Designing a nanobody against phosphate propanoyltransferase

The target is phosphate propanoyltransferase from Candidatus Uhrbacteria, or possibly one domain of it: MRRKKILIPIEIIPAHLHLSQKMWVTLFGKKTEPQILRRLDQRGQAVYRQTVTVKGPKGELKNVRVLGGARRQTQIELSEAEALALGIKPIWRLSGKLSCSAGCKLIGPAGKAVVKNGVIIPFPHLHLNHKEAEVFGLCQGQKIEVGFLEDKESKIQVMVRVHPSFRAALHLMPDLAAKLWLSSSEKVILENQI

The starting nanobody, numbered sequentially along its chain: QVQLVETGGGLVQAGGSLRLSCAASGRASNADSMAWFRQAPGTEREFVALIRWDGSTRYADSVKGRFVISRDNDKNMAYLQMNSLKSEDTAIYYCGAKLYDPRDPRNYDFIKFYWGQGTQVTVSS

In silico complex, binder last:
């Protein structure tokens, strides 16, 4: 088996929310329909025009985007820098893993709510579909170290996430990207495990 | 608003040394990473050295072993110690900083990149 190097794009992901239906109604009202700003490659996901203010003990972050596809539980994804600036305890998780996570206040045009658990800082993570995961010899939840095309000396630990709707990309928050001197044009190097 | 100011450039004989300084202010304070680039006439700006928030560094091959990047976070300063200078080191040297400002709600470019105006380094033979 010969290993081949494959270049994977980076996606620097800003702070955003996924809302439960109940939370949508609280923040925007029963009559407000989501308005799509743009669709994402992931099936059924869209960025909505509607935004929410996220408030913590030390401040607030306005104009946080809501991502589409209602969730059973409201989830707020922040960078570590944003969590610290708001005075919210930084809790690293994968999406959907909200037990014992941090809380915040959410403010929308129609109302406010307190979220007791739902604020997470996503680990840097590698999105793959099942075919890509097989090609790279990687599994859901695996931790790996990755390097970059223009900076092979820098390495970071990332979590592998596998889902049929994914396309190969490294997702990371903007504070880590700045710390690593990365731009959106950078590439991750992975090795094919055929 | 000027965010990064380079000092310490000048004329030096080959084999000599210079120390460049970069003062960060305003939005460039507490940068997540800082770097030096250089540009000679008729060339593209090229990477020289990088220092990250954790003190780790990276150098262009052409300057390894001769240049040392450092920073003083308390003073918002970055430095480039340039030793064993060669005529090919002649260039305008630019300080750069990257940072993410979580308090800027209109930051659709997630990472801000700031440059100084540059300082001339001339190495004579």
């Amino acid at each position: 088996m010969r290993r081949k190097k494959i270049l994977i794009p980076i996606e620097i992901i800003p702070a955003h929310l996924h809302l439960s239906q109940k939370m949508w109604v609280t923040l925007f009202g029963k009559k407000t329909e989501p308005q799509i700003l743009r669709r994402l490659d992931q099936r059924g996901q869209a960025v909505y025009r509607q935004t929410v203010t996220v408030k913590g003990p030390k401040g607030e972050l306005k104009n946080v985007r809501v991502l589409g596809g209602a969730r059973r539980q409201t989830q707020i994804e922040l960078s570590e820098a944003e969590a610290l600036a708001l005075g919210i305890k930084p809790i690293w998780r994968l999406s959907g893993k909200l037990s014992c996570s941090a809380g915040c206040k959410l403010i929308g045009p129609a109302g406010k709510a307190v979220v007791k658990n739902g604020v997470i800082i996503p680990f840097p993570h590698l999105h793959l579909n099942h075919k890509e995961a097989e090609v790279f010899g990687l599994c859901q939840g695996q931790k790996i170290e990755v390097g970059f095309l223009e900076d092979k000396e820098s390495k970071i630990q990332v979590m592998v996430r596998v889902h049929p709707s994914f396309r190969a990309a490294l997702h990371l928050m903007p504070d880590l990207a700045a710390k690593l001197w990365l731009s959106s044009s950078e590439k991750v190097i992975l090795e094919n495990q055929i | 608003q000027v965010q990064l100011v380079e000092t310490g450039g000048g004329l030096v004989q080959a084999g000599g040394s210079l120390r460049l300084s970069c003062a960060a202010s305003g939005r460039a304070s507490n940068a997540d990473s800082m770097a030096w680039f250089r540009q000679a006439p008729g060339t593209e700006r090229e990477f020289v050295a990088l220092i990250r928030w954790d003190g780790s560094t990276r150098y262009a091959d052409s300057v390894k072993g001769r240049f040392v990047i450092s920073r003083d976070n308390d003073k918002n300063m970055a430095y480039l110690q340039m030793n064993s200078l060669k005529s090919e080191d002649t260039a305008i040297y630019y300080c750069g900083a990257k940072l993410y400002d979580p308090r800027d709600p209109r930051n659709y470019d997630f990472i801000k990149f700031y440059w100084g105006q540059g300082t001339q380094v001339t190495v004579s033979s």

All structures and effects on binding here are computed predictions, not measurements.

The binder's Ser33 hydrogen-bonds to the backbone of target Ala178, its Trp53 rests against target Lys179, and its Arg58 forms a salt bridge with target Asp151. Its Asn30 has no lasting contact. Were it to carry glycine in place of Asn30, threonine in place of Ser33, arginine in place of Trp53 and tyrosine in place of Arg58, how would it fare?

Prediction: Likely far worse than the starting design, which remains the working design. The variant cannot be placed reliably on the target, and this result alone cannot show which substitution is responsible.

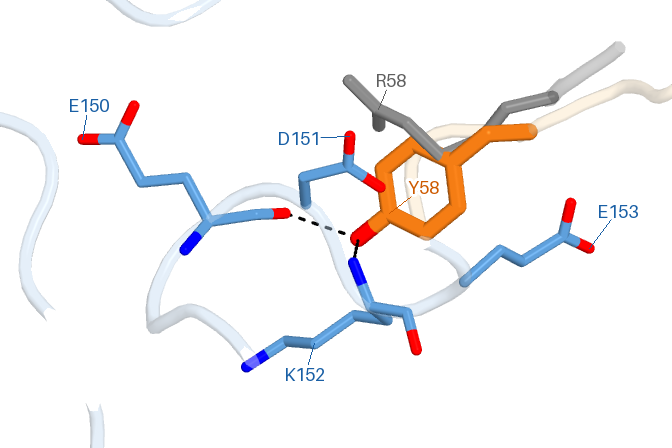
Tyrosine in place of binder Arg58 near target Glu150, Asp151, Lys152 and Glu153, with the old side chain gray, the new one orange and the target blue. These views use one predicted model apiece and draw its polar contacts as dashes; the text counts only contacts that most of the models share.

Besides its hydrogen bond, binder Ser33 in CDR1 lies against target Lys179 and Trp181. What is the binding outcome of asparagine in place of Ser33?

Prediction: A large reduction, with no dependable binding position. Asparagine can also form hydrogen bonds, but its larger side chain may not fit so close to the target's backbone.

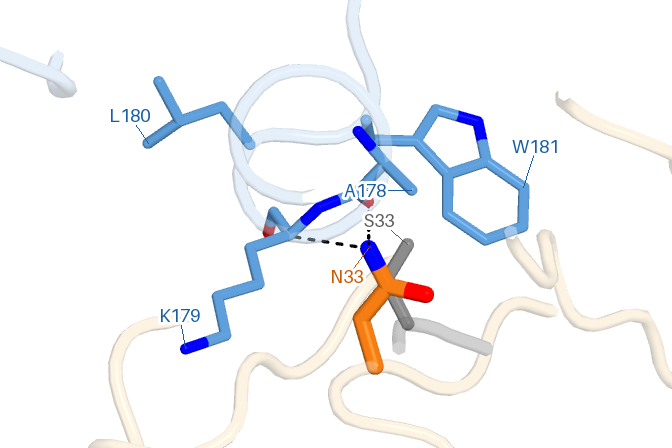
Asparagine in place of binder Ser33, with target Ala178, Lys179, Leu180 and Trp181.

Binder Ala97, at the base of CDR3, only grazes target Trp181. Would dropping proline in place of Ala97 from the panel mean missing a better binder?

Prediction: No, binding declines sharply. Proline still grazes Trp181, but binder Asp32 loses its contact with target Ala178, and Ser33 loses its hydrogen bond there. Proline restricts the backbone and lacks an amide hydrogen, so it may distort the support for neighboring CDR1.

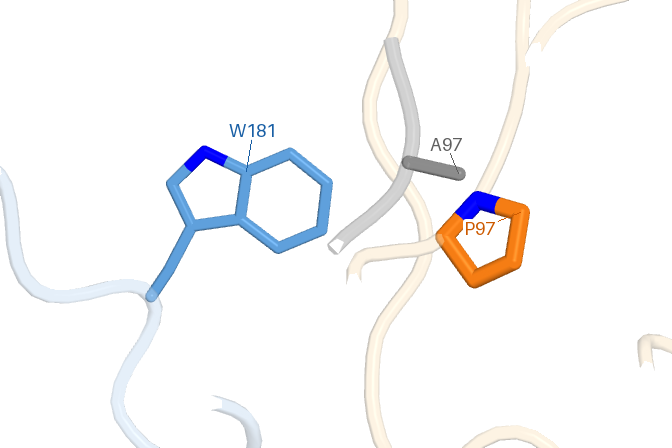
Proline in place of binder Ala97, with target Trp181.

In CDR3, binder Lys98 lies against target Trp181 and hydrogen-bonds to the backbone of target Leu182. Binder Gly96 and Leu99 brush target Trp181 and Ala178 respectively, while Phe110 has no steady partner. How would the binder fare with aspartate in place of Gly96, histidine in place of Lys98, phenylalanine in place of Leu99 and histidine in place of Phe110?

Prediction: Likely worse than the working design. Asp96 and His98 both touch Trp181, and little changes at 99 or 110, but the Leu182 hydrogen bond disappears and binder Phe113 loses contact with Trp181. Histidine may be too short to replace lysine, although its effect is not isolated.

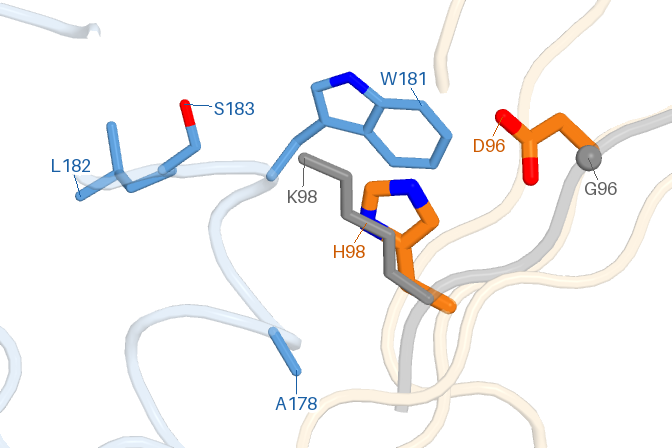
Histidine in place of binder Lys98 and aspartate in place of Gly96, with target Ala178, Trp181, Leu182 and Ser183.

Binder Tyr100 in CDR3 hydrogen-bonds to target Glu82 and sits against target Pro174 and Asp175. What happens to binding with phenylalanine in place of Tyr100?

Prediction: A large reduction, and the binder's placement becomes uncertain. Only the hydroxyl is removed, which suggests that its hydrogen bond to Glu82 is an important anchor.

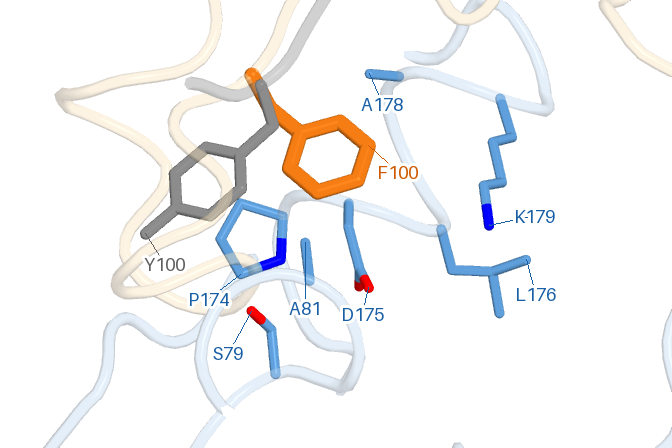
Phenylalanine in place of binder Tyr100, overlaid on the earlier pose, near target Pro174, Asp175 and Ala178.

Binder Arg58 in CDR2 pairs with target Asp151. Would leaving out tyrosine in place of Arg58, this time on its own, mean missing a better binder?

Prediction: No, binding falls steeply, and no convincing complex emerges. Neutral tyrosine cannot form a salt bridge with this acidic target loop. This substitution could by itself account for the first variant's decline.

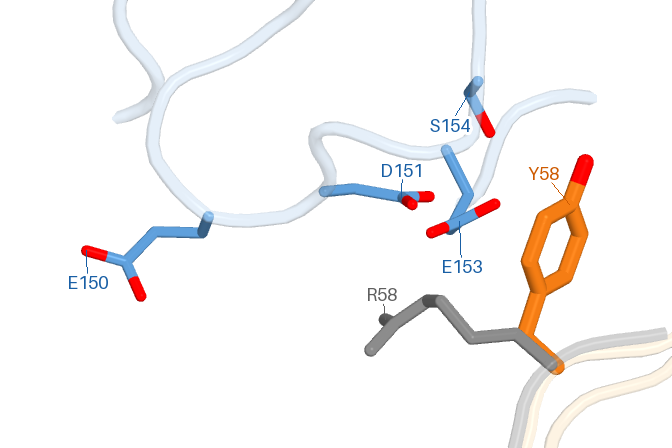
Tyrosine in place of binder Arg58, overlaid on the earlier pose, with target Glu150, Asp151, Glu153 and Ser154.

Binder Arg52 in CDR2 forms a salt bridge with target Asp151 and a hydrogen bond with target Ser154. Binder Pro102 rests on the target helix bearing Ala81, Glu82 and Ala85, while Ser33 and Trp53 flank target Lys179. How would a variant fare with threonine in place of Ser33, asparagine in place of Arg52, arginine in place of Trp53 and serine in place of Pro102?

Prediction: Likely far worse, with no reliable placement. All three binder loops change together, so the cause is unresolved, though Arg53 might be repelled by target Lys179.

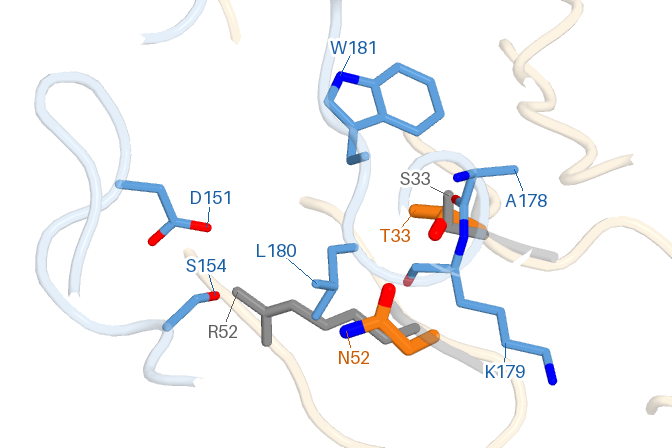
Threonine in place of binder Ser33 and asparagine in place of Arg52, overlaid on the earlier pose, near target Asp151, Ser154, Ala178 and Lys179.

Binder Phe113, near the end of CDR3, leans on target Trp181. What is the binding outcome of proline in place of Phe113?

Prediction: An improvement, and this variant becomes the working design. Pro113 keeps the Trp181 contact, and binder Lys98 now also reaches target Ala178. The compact, rigid ring may steady the loop while still offering tryptophan a nonpolar surface.

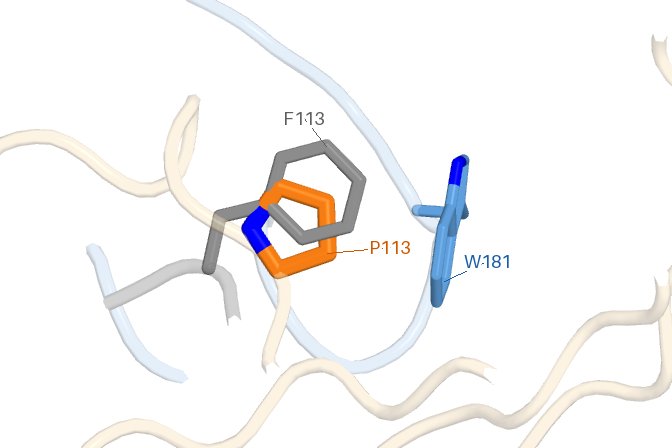
Proline in place of binder Phe113, with target Trp181.

Binder Tyr108 in CDR3 makes only a glancing contact with target Pro14. Would omitting phenylalanine in place of Tyr108 mean missing a better binder?

Prediction: No, it binds about the same, so the working design keeps tyrosine. Phe108 has no persistent target contact, and the hydroxyl at this peripheral position seems to contribute little.

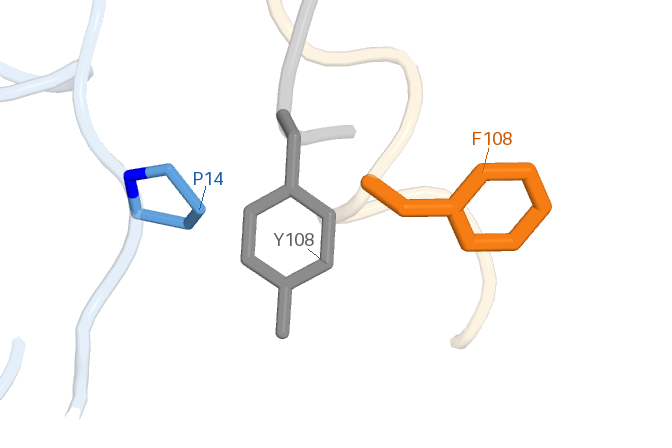
Phenylalanine in place of binder Tyr108, with target Pro14.

In the working design, Asp32 touches target Ala178 and Lys179, Tyr100 bonds to target Glu82, Tyr108 skims target Pro14, and Phe110 meets target Pro174. How would it fare with glutamate in place of Asp32, asparagine in place of Tyr100, phenylalanine in place of Tyr108 and valine in place of Phe110?

Prediction: Likely far worse. Glu32 and Val110 keep their predecessors' contacts, and Phe108 reaches target Arg65. Asn100 stays beside target Pro174 and Asp175 but loses Glu82, while binder Arg52 shifts from target Asp151 to Lys179. The lost Glu82 bond is a plausible cause, given the earlier result at position 100.

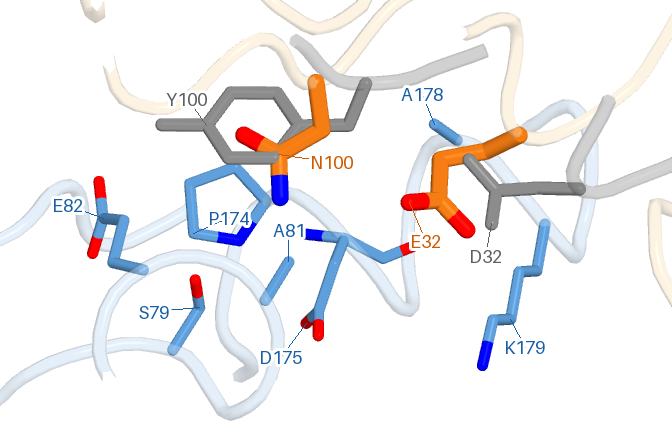
Asparagine in place of binder Tyr100 and glutamate in place of Asp32, near target Glu82, Pro174, Asp175 and Lys179.

Binder Arg52 engages target Asp151, Ser154 and Leu180. What does glutamine in place of Arg52 do to binding?

Prediction: A reduction. Gln52 gives up those partners to lie against target Lys179 and hydrogen-bond to its backbone. Binder Ser33 loses contact with target Trp181, and Arg58 loses a hydrogen bond to the backbone of target Glu150. The new bond apparently does not make up for these losses in this setting.

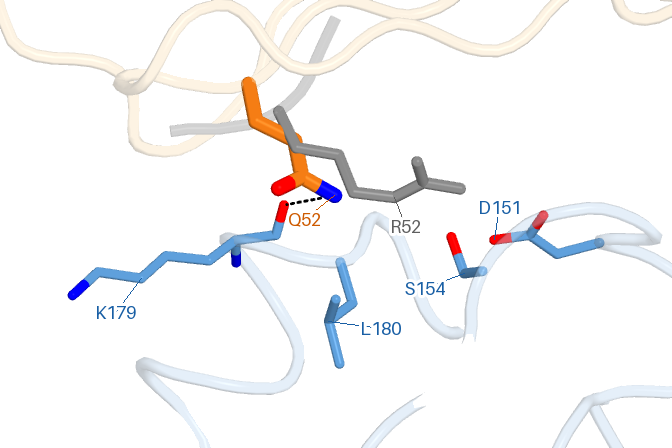
Glutamine in place of binder Arg52, with target Asp151, Ser154, Lys179 and Leu180.

The working design retains Arg52, paired with target Asp151, and Lys98, bonded to the backbone of target Leu182. Its Tyr59 has no regular target contact, and its Tyr108 hardly any. Would dropping a variant with alanine in place of Arg52, phenylalanine in place of Tyr59, arginine in place of Lys98 and phenylalanine in place of Tyr108 mean missing a better binder?

Prediction: Yes, it binds better, and all four substitutions join Pro113 in the working design. Arg98 hydrogen-bonds to the backbones of both target Trp181 and Leu182. Ala52 touches target Lys179, Phe59 brushes target Glu150 and Asp151, and Phe108 stays clear. Elsewhere in the binder, Asp54 gains a salt bridge with Lys179, Phe47 meets Glu150, and Ser33 leaves Trp181. Arg58 trades its salt bridge with Asp151 for one with Glu150 and reaches target Phe148.

Arginine's additional hydrogen-bond donors may help at 98, and alanine may leave room for CDR2 to settle differently than glutamine allows. No single substitution can take the credit, but the salt bridge from position 52 appears dispensable in this combination.

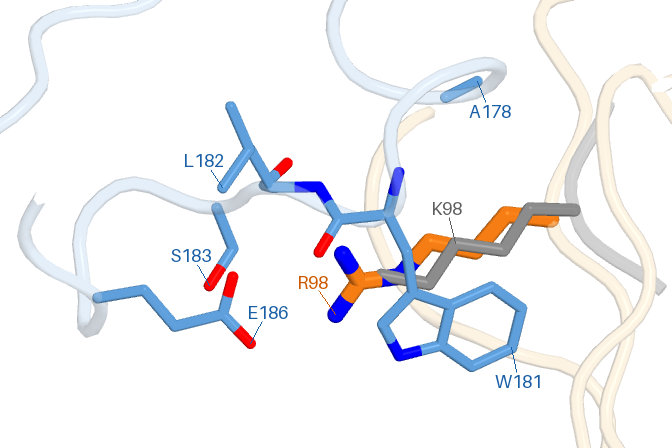
Arginine in place of binder Lys98, near target Ala178, Trp181, Leu182 and Ser183.

Binder Arg58 now pairs with target Glu150, bonds to the backbone of target Leu180, and lies against target Phe148, Asp151 and Ser154. Were the binder to carry alanine in place of Arg58, how would it fare?

Prediction: Likely far worse, without a trustworthy binding position. Alanine offers neither the reach nor the charge that these contacts seem to require.

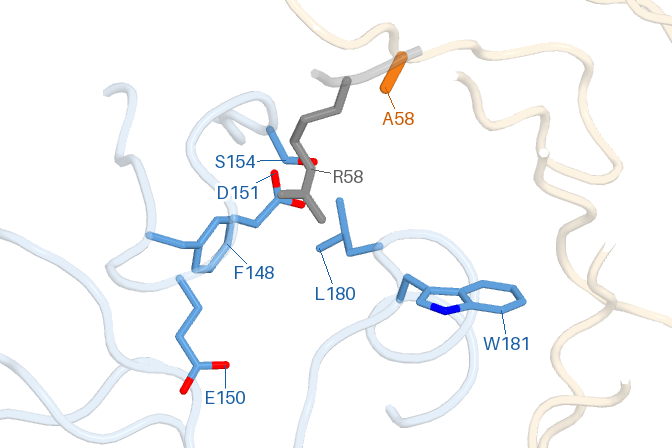
Alanine in place of binder Arg58, near target Phe148, Glu150, Asp151 and Leu180.

The binder's Ser33, Arg58 and Tyr100 engage target Ala178, Glu150 and Glu82 respectively, and its Pro113 touches target Trp181. What is the outcome of arginine in place of Ser33, isoleucine in place of Arg58, histidine in place of Tyr100 and isoleucine in place of Pro113?

Prediction: A large reduction, with no settled arrangement on the target. Positions 33, 58 and 100 have each proved sensitive alone, so several losses may combine here.

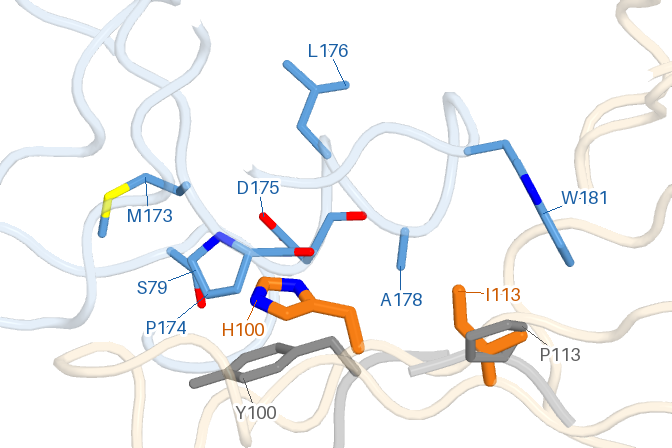
Histidine in place of binder Tyr100 and isoleucine in place of Pro113, overlaid on the earlier pose, near target Pro174, Asp175 and Trp181.

Binder Arg98 lies along target Ala178 and Trp181 and bonds to the backbone of Trp181 and Leu182. Would passing over serine in place of Arg98 mean missing a better binder?

Prediction: No, binding declines greatly and the binder cannot be positioned with confidence. Serine is probably too short to reach that backbone or cover the tryptophan.

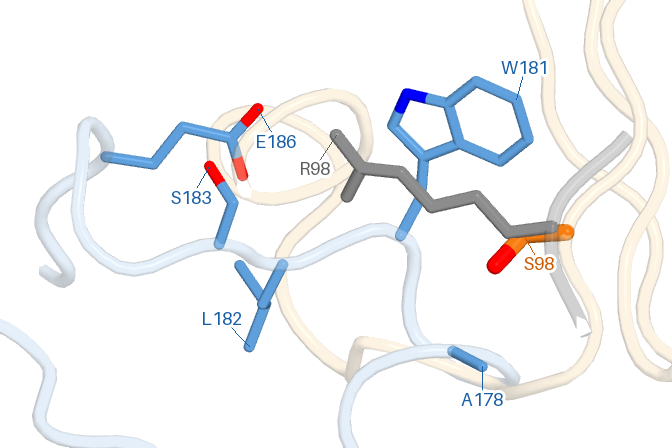
Serine in place of binder Arg98, overlaid on the earlier pose, near target Ala178, Trp181 and Leu182.

Binder Arg58 sits beside the target's acidic Glu150 and Asp151. How would the binder fare with aspartate in place of Arg58?

Prediction: Likely far worse, with no credible placement. Charge repulsion may contribute, but neutral replacements also fare badly, so losing arginine's own contacts may be explanation enough.

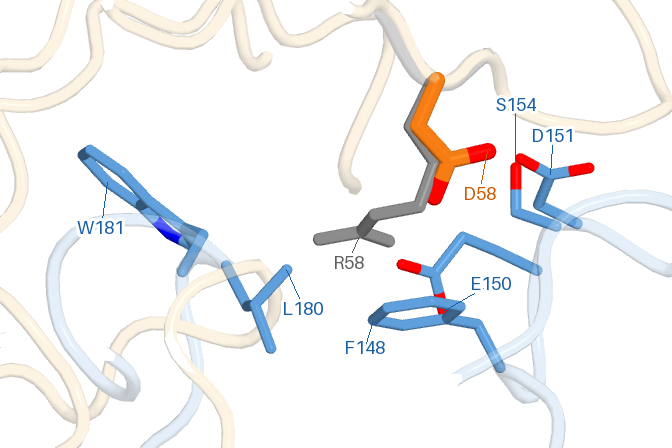
Aspartate in place of binder Arg58, overlaid on the earlier pose, near target Phe148, Glu150, Asp151 and Leu180.

The best design overall carries Ala52, Phe59, Arg98, Phe108 and Pro113. It is predicted to bind better than the starting nanobody, with moderate confidence in its interface.

Its sequence is: QVQLVETGGGLVQAGGSLRLSCAASGRASNADSMAWFRQAPGTEREFVALIAWDGSTRFADSVKGRFVISRDNDKNMAYLQMNSLKSEDTAIYYCGARLYDPRDPRNFDFIKPYWGQGTQVTVSS

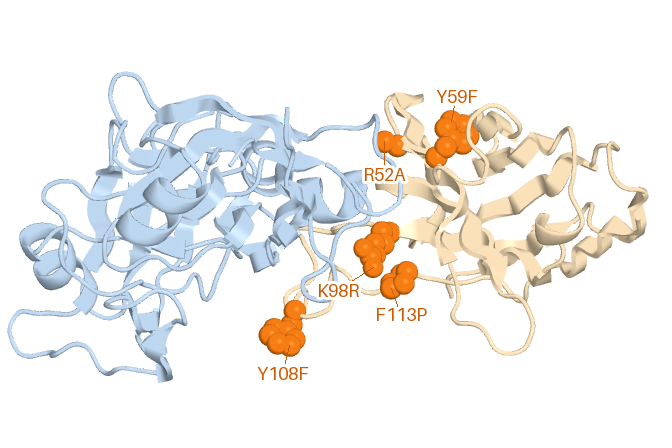
The final complex, with the target pale blue, the binder pale orange and the side chains that differ from the start as orange spheres.

The predictions favor a binder that surrounds target Trp181 with nonpolar surface, here from Ala35, Phe37, Leu50, Pro113 and Trp115, and hydrogen-bonds to the nearby target backbone. For those bonds they favor small serine at binder position 33 and a long, positive side chain at 98, arginine in the best design. On either side, they favor Tyr100, whose hydroxyl reaches target Glu82, and Arg58, which meets the acidic loop around target Glu150. Binder Lys64 adds salt bridges to that loop and Asp54 pairs with target Lys179, though neither position is tested.

The predictions disfavor enlarging Ser33, shortening the side chain at 98, removing the Tyr100 hydroxyl, or replacing Arg58 with a neutral or acidic residue. Proline helps at 113 but hurts at 97. Position 108 accepts either tyrosine or phenylalanine, while at 52 glutamine alone is unfavorable and alanine is supported only together with its accompanying substitutions.